# Reshaping a minibinder against a Mesorhizobium CBS domain protein

The target was a CBS domain-containing protein from an unclassified Mesorhizobium, possibly a single domain of it. Its binding site was a largely helical, hydrophobic surface bordered by arginines and polar loops. All structures and binding outcomes described here were predicted computationally, not measured.

Target sequence: MVTNVISAPPGASIADIVNLMMQHRINNVPIVDRERVVGIVTRTDLLRVLIRTTSKQGTTPPDDDLIRKAILAELQGQSWGGGDLIDVRVSDGVVELTGAIVDERQRKAAIVAAENVAGVGQVKDSLFLGTDPLSVRMVS

Starting 75-residue minibinder: SHKIDELFNRALPLFLSLVNTKDVKTFKTTFDEAEEIVEEAEKLAESEEEKELIKDMKKLMKNFKKRLKELEANN

Backbone model:
């Protein structure tokens, strides 16, 4: 009898992994890339990702607030792209850029501005081009 | 235990819904449902691993409660 191992590709969304866990009643999902296990996502990993994602309104550590202010200063040096059009959130050294852009050059400039600030580990690009369709992150 | 695994699997889609829901009435209903499941699971948790899972779920529910208060303020 051949038994298939339930796994997900590296690009799988949180929703995809949750569906696999529910459908197959498993507690761990191997992440497989080209027949290699490159990682494992556990129930605890999922919860901790969700906790981190939902902690935007929690206490900001001093380093995160310093990083946020520095990124805002970098964006303000780019006259129209500063403060009022792009919002910056920082949690545990991870930067999230939100807001609308009208030109892909603005997206790249904002990402580079964030990356140039000391202490930035990862930049999440949640910027939307003004005509973008609804994204998968609005799904549930 | 089997019961905790089942309760966790029922709670997961509610947690994902809460991450993405902006409607205050839907959020409140979903939050109350998730809270009942987490409370039931807490009563059943025996192992150290199960108690740690419950602790993480309760921390997530605390974040959702803050979000609910925010949604209620904005209507």
């Amino acid at each position: 009898m051949v038994t298939n191992v339930i796994s997900a590709p590296p690009g799988a969304s949180i929703a995809d992994i949750v569906n696999l866990m529910m459908q197959h009643r498993i507690n761990n999902v191997p992440i497989v890339d080209r027949e290699r296990v490159v990682g494992i996502v556990t129930r605890t990993d999922l919860l901790r990702v969700l906790i981190r994602t939902t902690s935007k309104q929690g206490t900001t550590p001093p380093d995160d607030d310093l990083i946020r202010k520095a990124i805002l200063a970098e964006l303000q040096g780019q006259s129209w792209g500063g403060g009022d059009l792009i919002d910056v959130r920082v949690s545990d050294g991870v930067v999230e850029l939100t807001g609308a852009i009208v030109d892909e050059r603005q997206r790249k400039a904002a990402i580079v501005a964030a990356e140039n600030v000391a202490g930035v580990g990862q930049v999440k690009d949640s910027l939307f081009l003004g005509t973008d369709p609804l994204s998968v992150r609005m799904v549930s | 235990s089997h019961k905790i695994d089942e309760l966790f699997n029922r709670a997961l889609p509610l947690f994902l819904s809460l991450v993405n829901t902006k409607d205050v009435k839907t959020f409140k209903t979903t939050f109350d449902e998730a809270e009942e499941i987490v409370e039931e699971a807490e009563k059943l948790a025996e192992s150290e691993e199960e108690k740690e899972l419950i602790k993480d779920m309760k921390k997530l529910m605390k974040n959702f409660k803050k979000r609910l208060k925010e949604l209620e303020a904005n209507n």

Binder helix 1 lay against target V18, M22, R43 and L47, while helix 3 followed the target from R43 to S55. Each round mutated the best binder so far, called the parent sequence. Below, residues belong to the binder unless marked as the target's.

## The hydrophobic center and its charged rim

Round 1 combined F8E, F15I and L60W, and the predicted effect was strongly negative. F8 and F15 had rested on target L47, and L60 on target L50, I51 and T54. The variant had no reliable placement, perhaps because charge and altered bulk disrupted this nonpolar cluster.

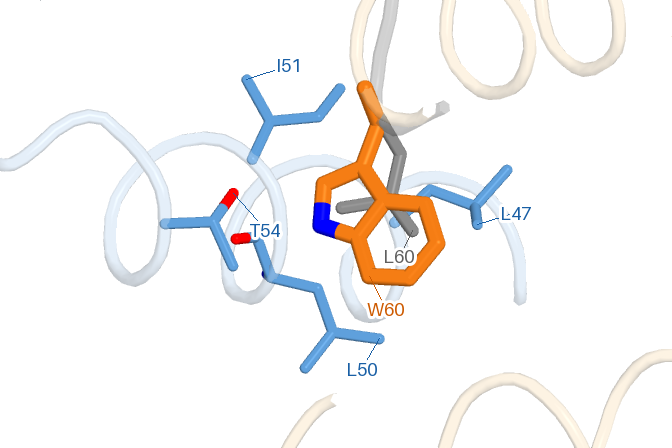
L60W is overlaid on the parent's pose near target L47, L50, I51 and T54, with the old side chain gray, the new orange and target residues blue. Only one of the repeated predictions is pictured each time, with dashes for its possible hydrogen bonds; some don't hold up in repeat predictions, and the text doesn't count them.

In round 2, F8L, L16V and N20H left predicted binding about the same and were not kept. The binder shifted: L8 held target R43 but lacked phenylalanine's contact with target L47, while V16 reached target A15 as well as V18. Position 20 remained without a lasting partner. Gains and losses may have cancelled.

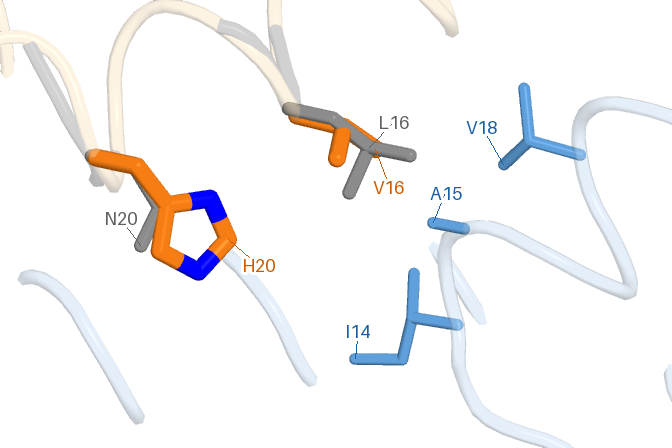
L16V and N20H are shown in the new pose near target I14, A15 and V18.

Round 3, F8Q with K59W, gave a far poorer predicted binder. F8 had packed against target R43 and L47, and K59 against target I51, but no dependable arrangement emerged afterward. A polar residue at position 8 was again a plausible cause.

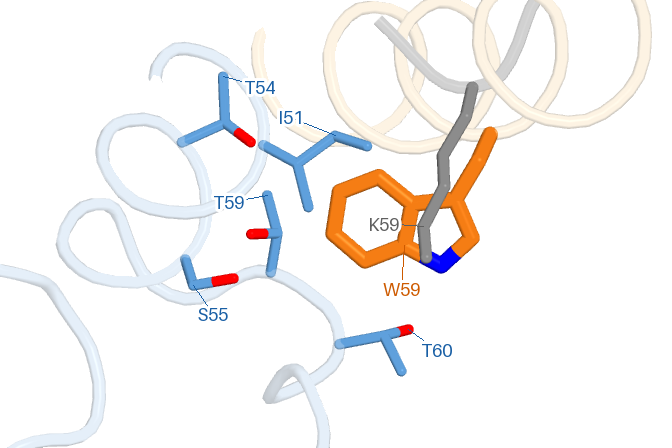
K59W appears near target I51, T54 and S55.

With F8Y, L16I and E52Y, round 4 came out behind in the prediction. Y8 kept its packing and hydrogen-bonded to the backbone of target R43, and I16 added target L50. However, Y52 replaced a salt bridge to target R48 with a hydrogen bond, and losing that charge pairing may have outweighed the additions.

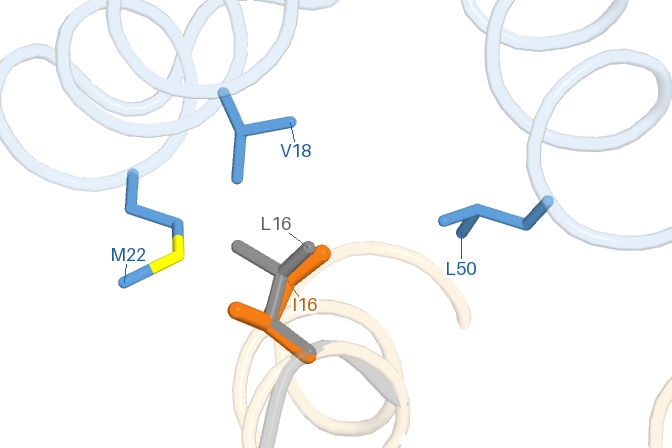
L16I is shown with target V18, M22 and L50.

Round 5 introduced D56F, L60M and K66T, which were predicted to destabilize the complex. F56 packed more broadly than aspartate, M60 exchanged target T54 for L47, and position 66 stayed unengaged. Target R48 lost its salt bridges to both D56 and E52, suggesting that extra packing was a poor substitute for acidic partners.

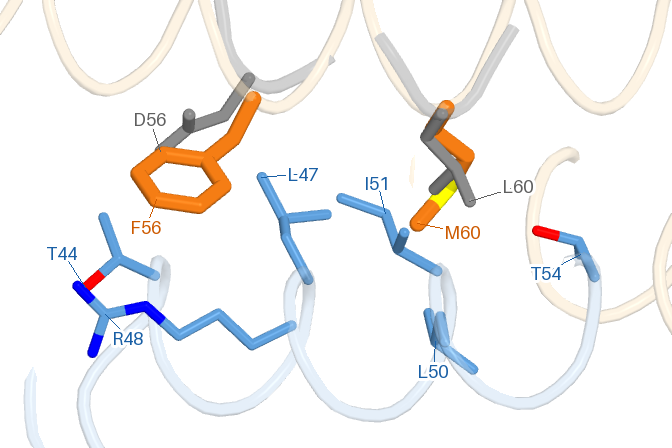
D56F and L60M appear among target T44, L47, R48, L50, I51 and T54.

The round 6 variant, L16V, N20H and K59E, was predicted to bind worse. The binder moved, yet V16 added target A15, H20 stayed free and E59 kept lysine's contact with target I51. These contacts did not explain the decline.

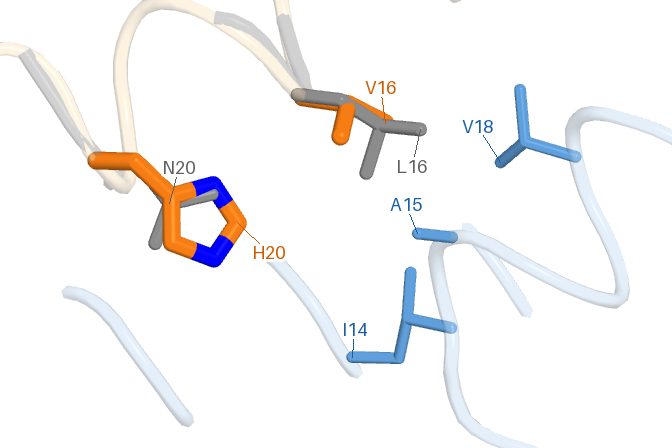
L16V and N20H are drawn beside target I14, A15 and V18.

Round 7 tried L53E and E70R, with an essentially neutral predicted effect. E53 kept leucine's packing and added a salt bridge to target R43, while position 70 lost a glancing touch with target Q57. As the binder shifted, F8 and F15 left target L47 and P13 left target M22, possibly offsetting the new bridge.

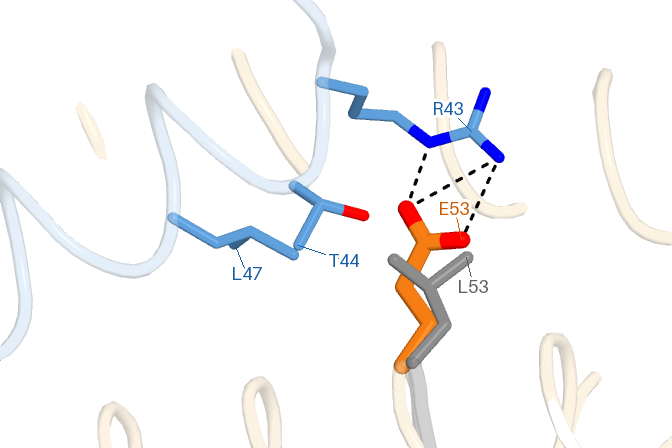
L53E is shown with target R43, T44 and L47.

In round 8, F8E and L12R were predicted to destabilize the complex greatly. No trustworthy binding geometry remained. Both mutations put charge where hydrophobic side chains had covered target L47 and V18, and burying those charges was probably costly.

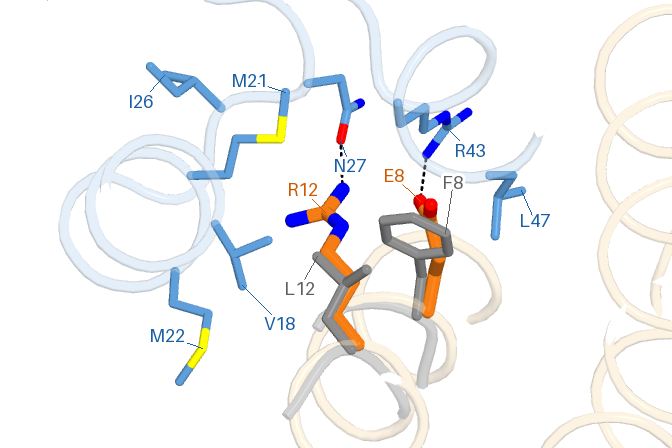
L12R and F8E appear near target V18, M22, R43 and L47.

Round 9 paired K28R with K59E and came out level in the prediction. Position 28, on helix 2, had no stable target contact either way. E59 still leaned on target I51, suggesting that this contact depended on the side chain's carbon stem more than its charge.

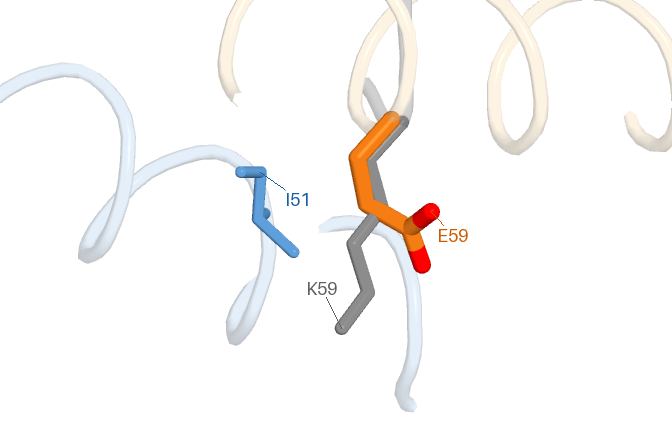
K59E is drawn beside target I51.

## Along helix 1

For D5Y and P13V in round 10, the predicted effect was strongly negative. D5's salt bridge to target R43 and P13's packing on target M22 both dwindled to marginal contact. The binder also shifted and lost the bridge from E52 to target R48, so weaker charge pairing may have contributed.

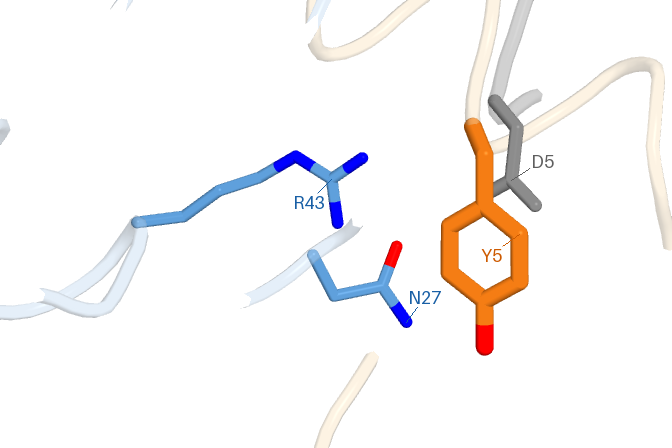
D5Y is shown with target N27 and R43.

Round 11 brought S17K, V19H and K66A, giving a poorer predicted binder. V19 had only grazed the surface, whereas H19 packed against target L50 and hydrogen-bonded to target T53. Positions 17 and 66 stayed unengaged, so the contacts offered no clear reason for the loss.

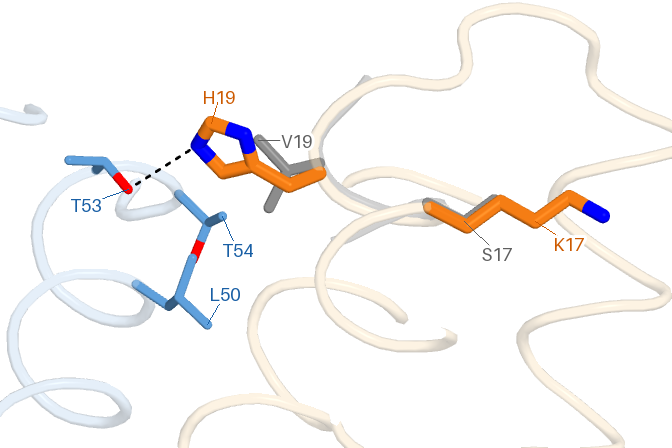
V19H and S17K appear with target L50, T53 and T54.

D5Q, L12S and N20S put round 12 far behind in the prediction, with no reliable docking. The variant gave up the charge that paired with target R43 and the leucine that covered target V18, either of which could have mattered. N20 had had no regular partner. The starting design remained the parent sequence.

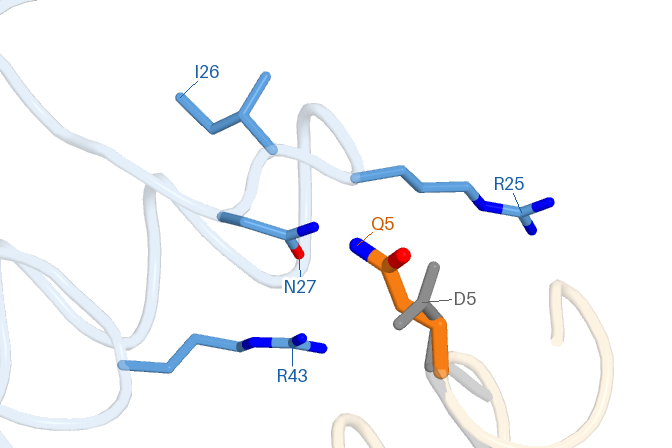
D5Q is overlaid on the parent's pose near target R25, I26, N27 and R43.

## The shared face of helices 1 and 3

Round 13 made M57S and F64L, which were predicted to stabilize the complex. The smaller side chains only brushed target L47 and T54, where their predecessors had packed. Elsewhere, D5 gained a hydrogen bond to target N27, P13 reached target V18 and L53 reached target T44, although F8, L12 and L53 each gave up some packing. Less bulk may have let the helices settle differently. Both mutations entered the parent sequence, and neither could be credited alone.

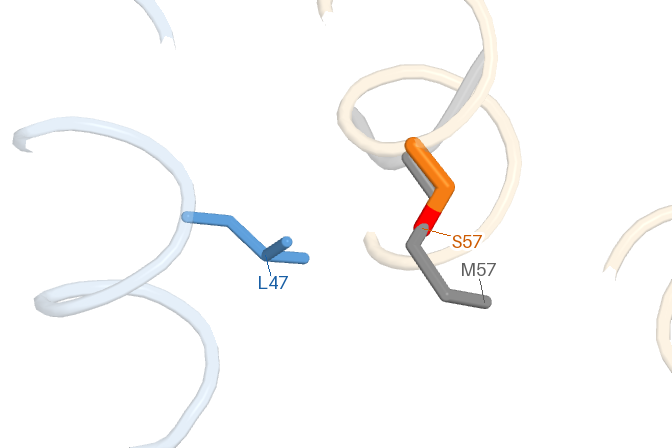
M57S is drawn beside target L47.

In round 14, L16V, K59V and E70A made no appreciable difference to predicted binding and were dropped. The valines preserved contacts with target A15, V18 and I51, and position 70 remained free. L12 gained target V18 as P13 lost target M22, perhaps an even trade.

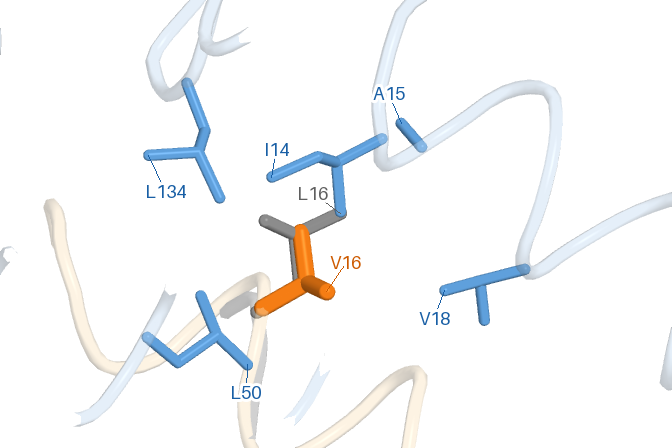
L16V is shown near target I14, A15, V18 and L50.

The round 15 variant, L16I, L53K and L60M, was predicted to bind far worse. I16 traded target A15 for L50, and M60 traded target T54 for L47. Where L53 had packed against target R43 and T44, lysine placed a positive charge beside the arginine. Repulsion seemed likely, consistent with the tolerance of glutamate there in round 7.

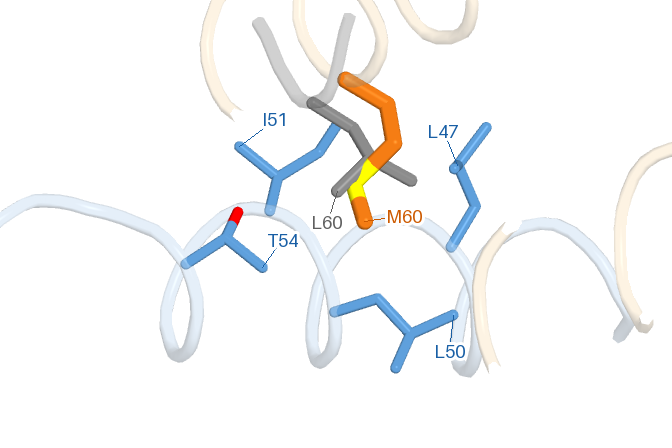
L60M appears among target L47, L50, I51 and T54.

Round 16 combined E6W, L12W and E49Q, and the predicted effect was negative. W12 spread across target V18, L46, L47 and L50, but W6 lost a salt bridge to target R25, and Q49 a faint contact with target R43. D5 also lost its bond to target N27. Once more, broader packing apparently failed to repay lost polar interactions.

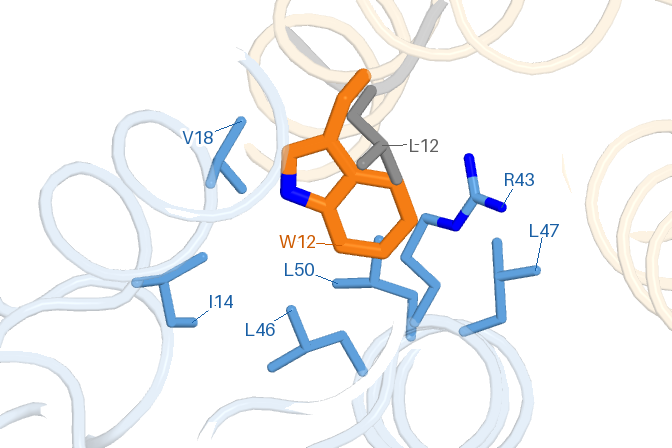
L12W is drawn with target V18, R43, L46, L47 and L50.

With P13A, L16V and K66A, round 17 came out ahead in the prediction. A13 kept target M22 but released V18, V16 retained target A15 and V18, and position 66 stayed free. N9 newly packed against target M21 and hydrogen-bonded to the backbones of target M21 and I26. Removing proline may have regularized helix 1 and positioned N9, although that mutation was not tested alone. All three joined the parent sequence.

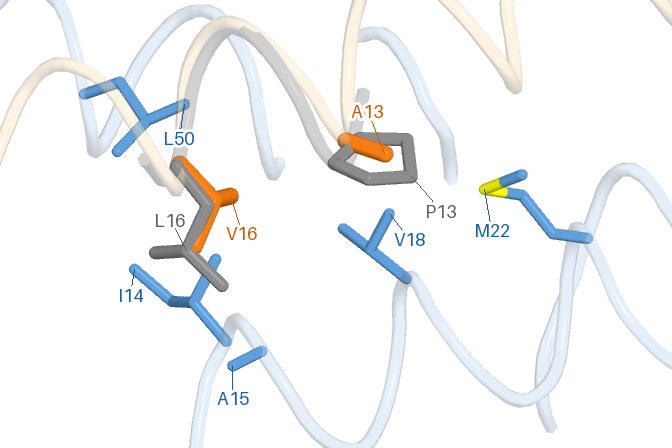
L16V and P13A appear near target A15, V18 and M22.

Round 18 tested L12K, V16R and D56E, producing a much poorer predicted binder without a credible placement. L12 and V16 had covered nonpolar surface around target V18, which probably suited positive charges badly. D56E kept the charge that had paired with target R48 but lengthened the side chain.

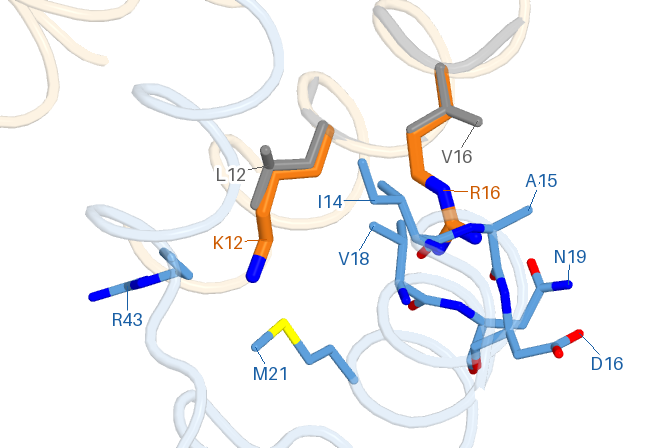
L12K and V16R are overlaid on the parent's pose near target A15, V18, M21 and R43.

In round 19, A13P, I54V and S57M were predicted to destabilize the complex severely. P13 still met target M22, position 54 stayed off the interface, and M57 and F8 regained target L47. However, D5 lost target N27 and N9 stopped packing against target M21. Restoring proline and methionine may have undone the earlier fit, though I54V could also have contributed.

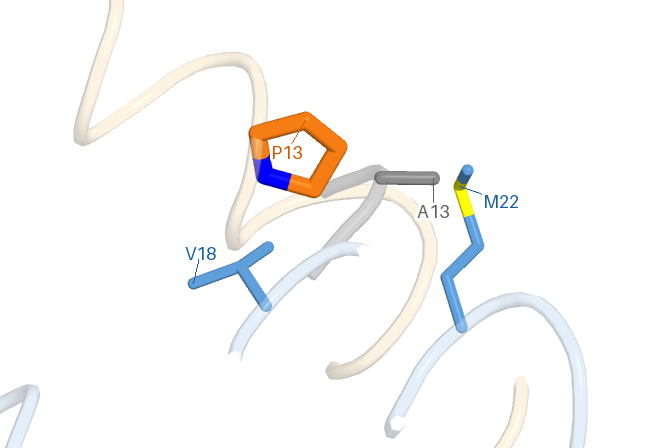
A13P is shown beside target V18 and M22.

## The whole interface

The best design came from round 17 and carried P13A, L16V, M57S, F64L and K66A. It was predicted to bind better than the start, with moderate confidence in its interface.

Final sequence: SHKIDELFNRALALFVSLVNTKDVKTFKTTFDEAEEIVEEAEKLAESEEEKELIKDSKKLMKNLKARLKELEANN

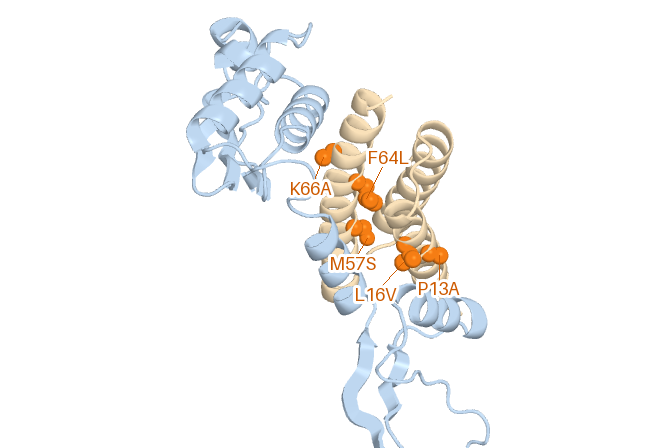
The final complex shows the target in pale blue, the binder in pale orange and side chains changed from the start as orange spheres.

The predictions favored a hydrophobic center, with F8, L12, F15 and V16 covering target A15, V18, R43 and L47, L53 against target R43 and T44, and L60 against target L50, I51 and T54. Around it, they favored acids facing arginines: D5 for target R43, E6 for target R25, and E52 and D56 for target R48. The amides of N9 and N63 supplied hydrogen bonds to the target's backbone.

Alanine at 13 and smaller residues at 57 and 64 were favored within the combinations tested, while position 59 tolerated glutamate or valine in some. The predictions disfavored variants with charged or strongly polar residues at 8 or 12, positive charge at 16 or 53, or aromatic rings in place of the rim's acids.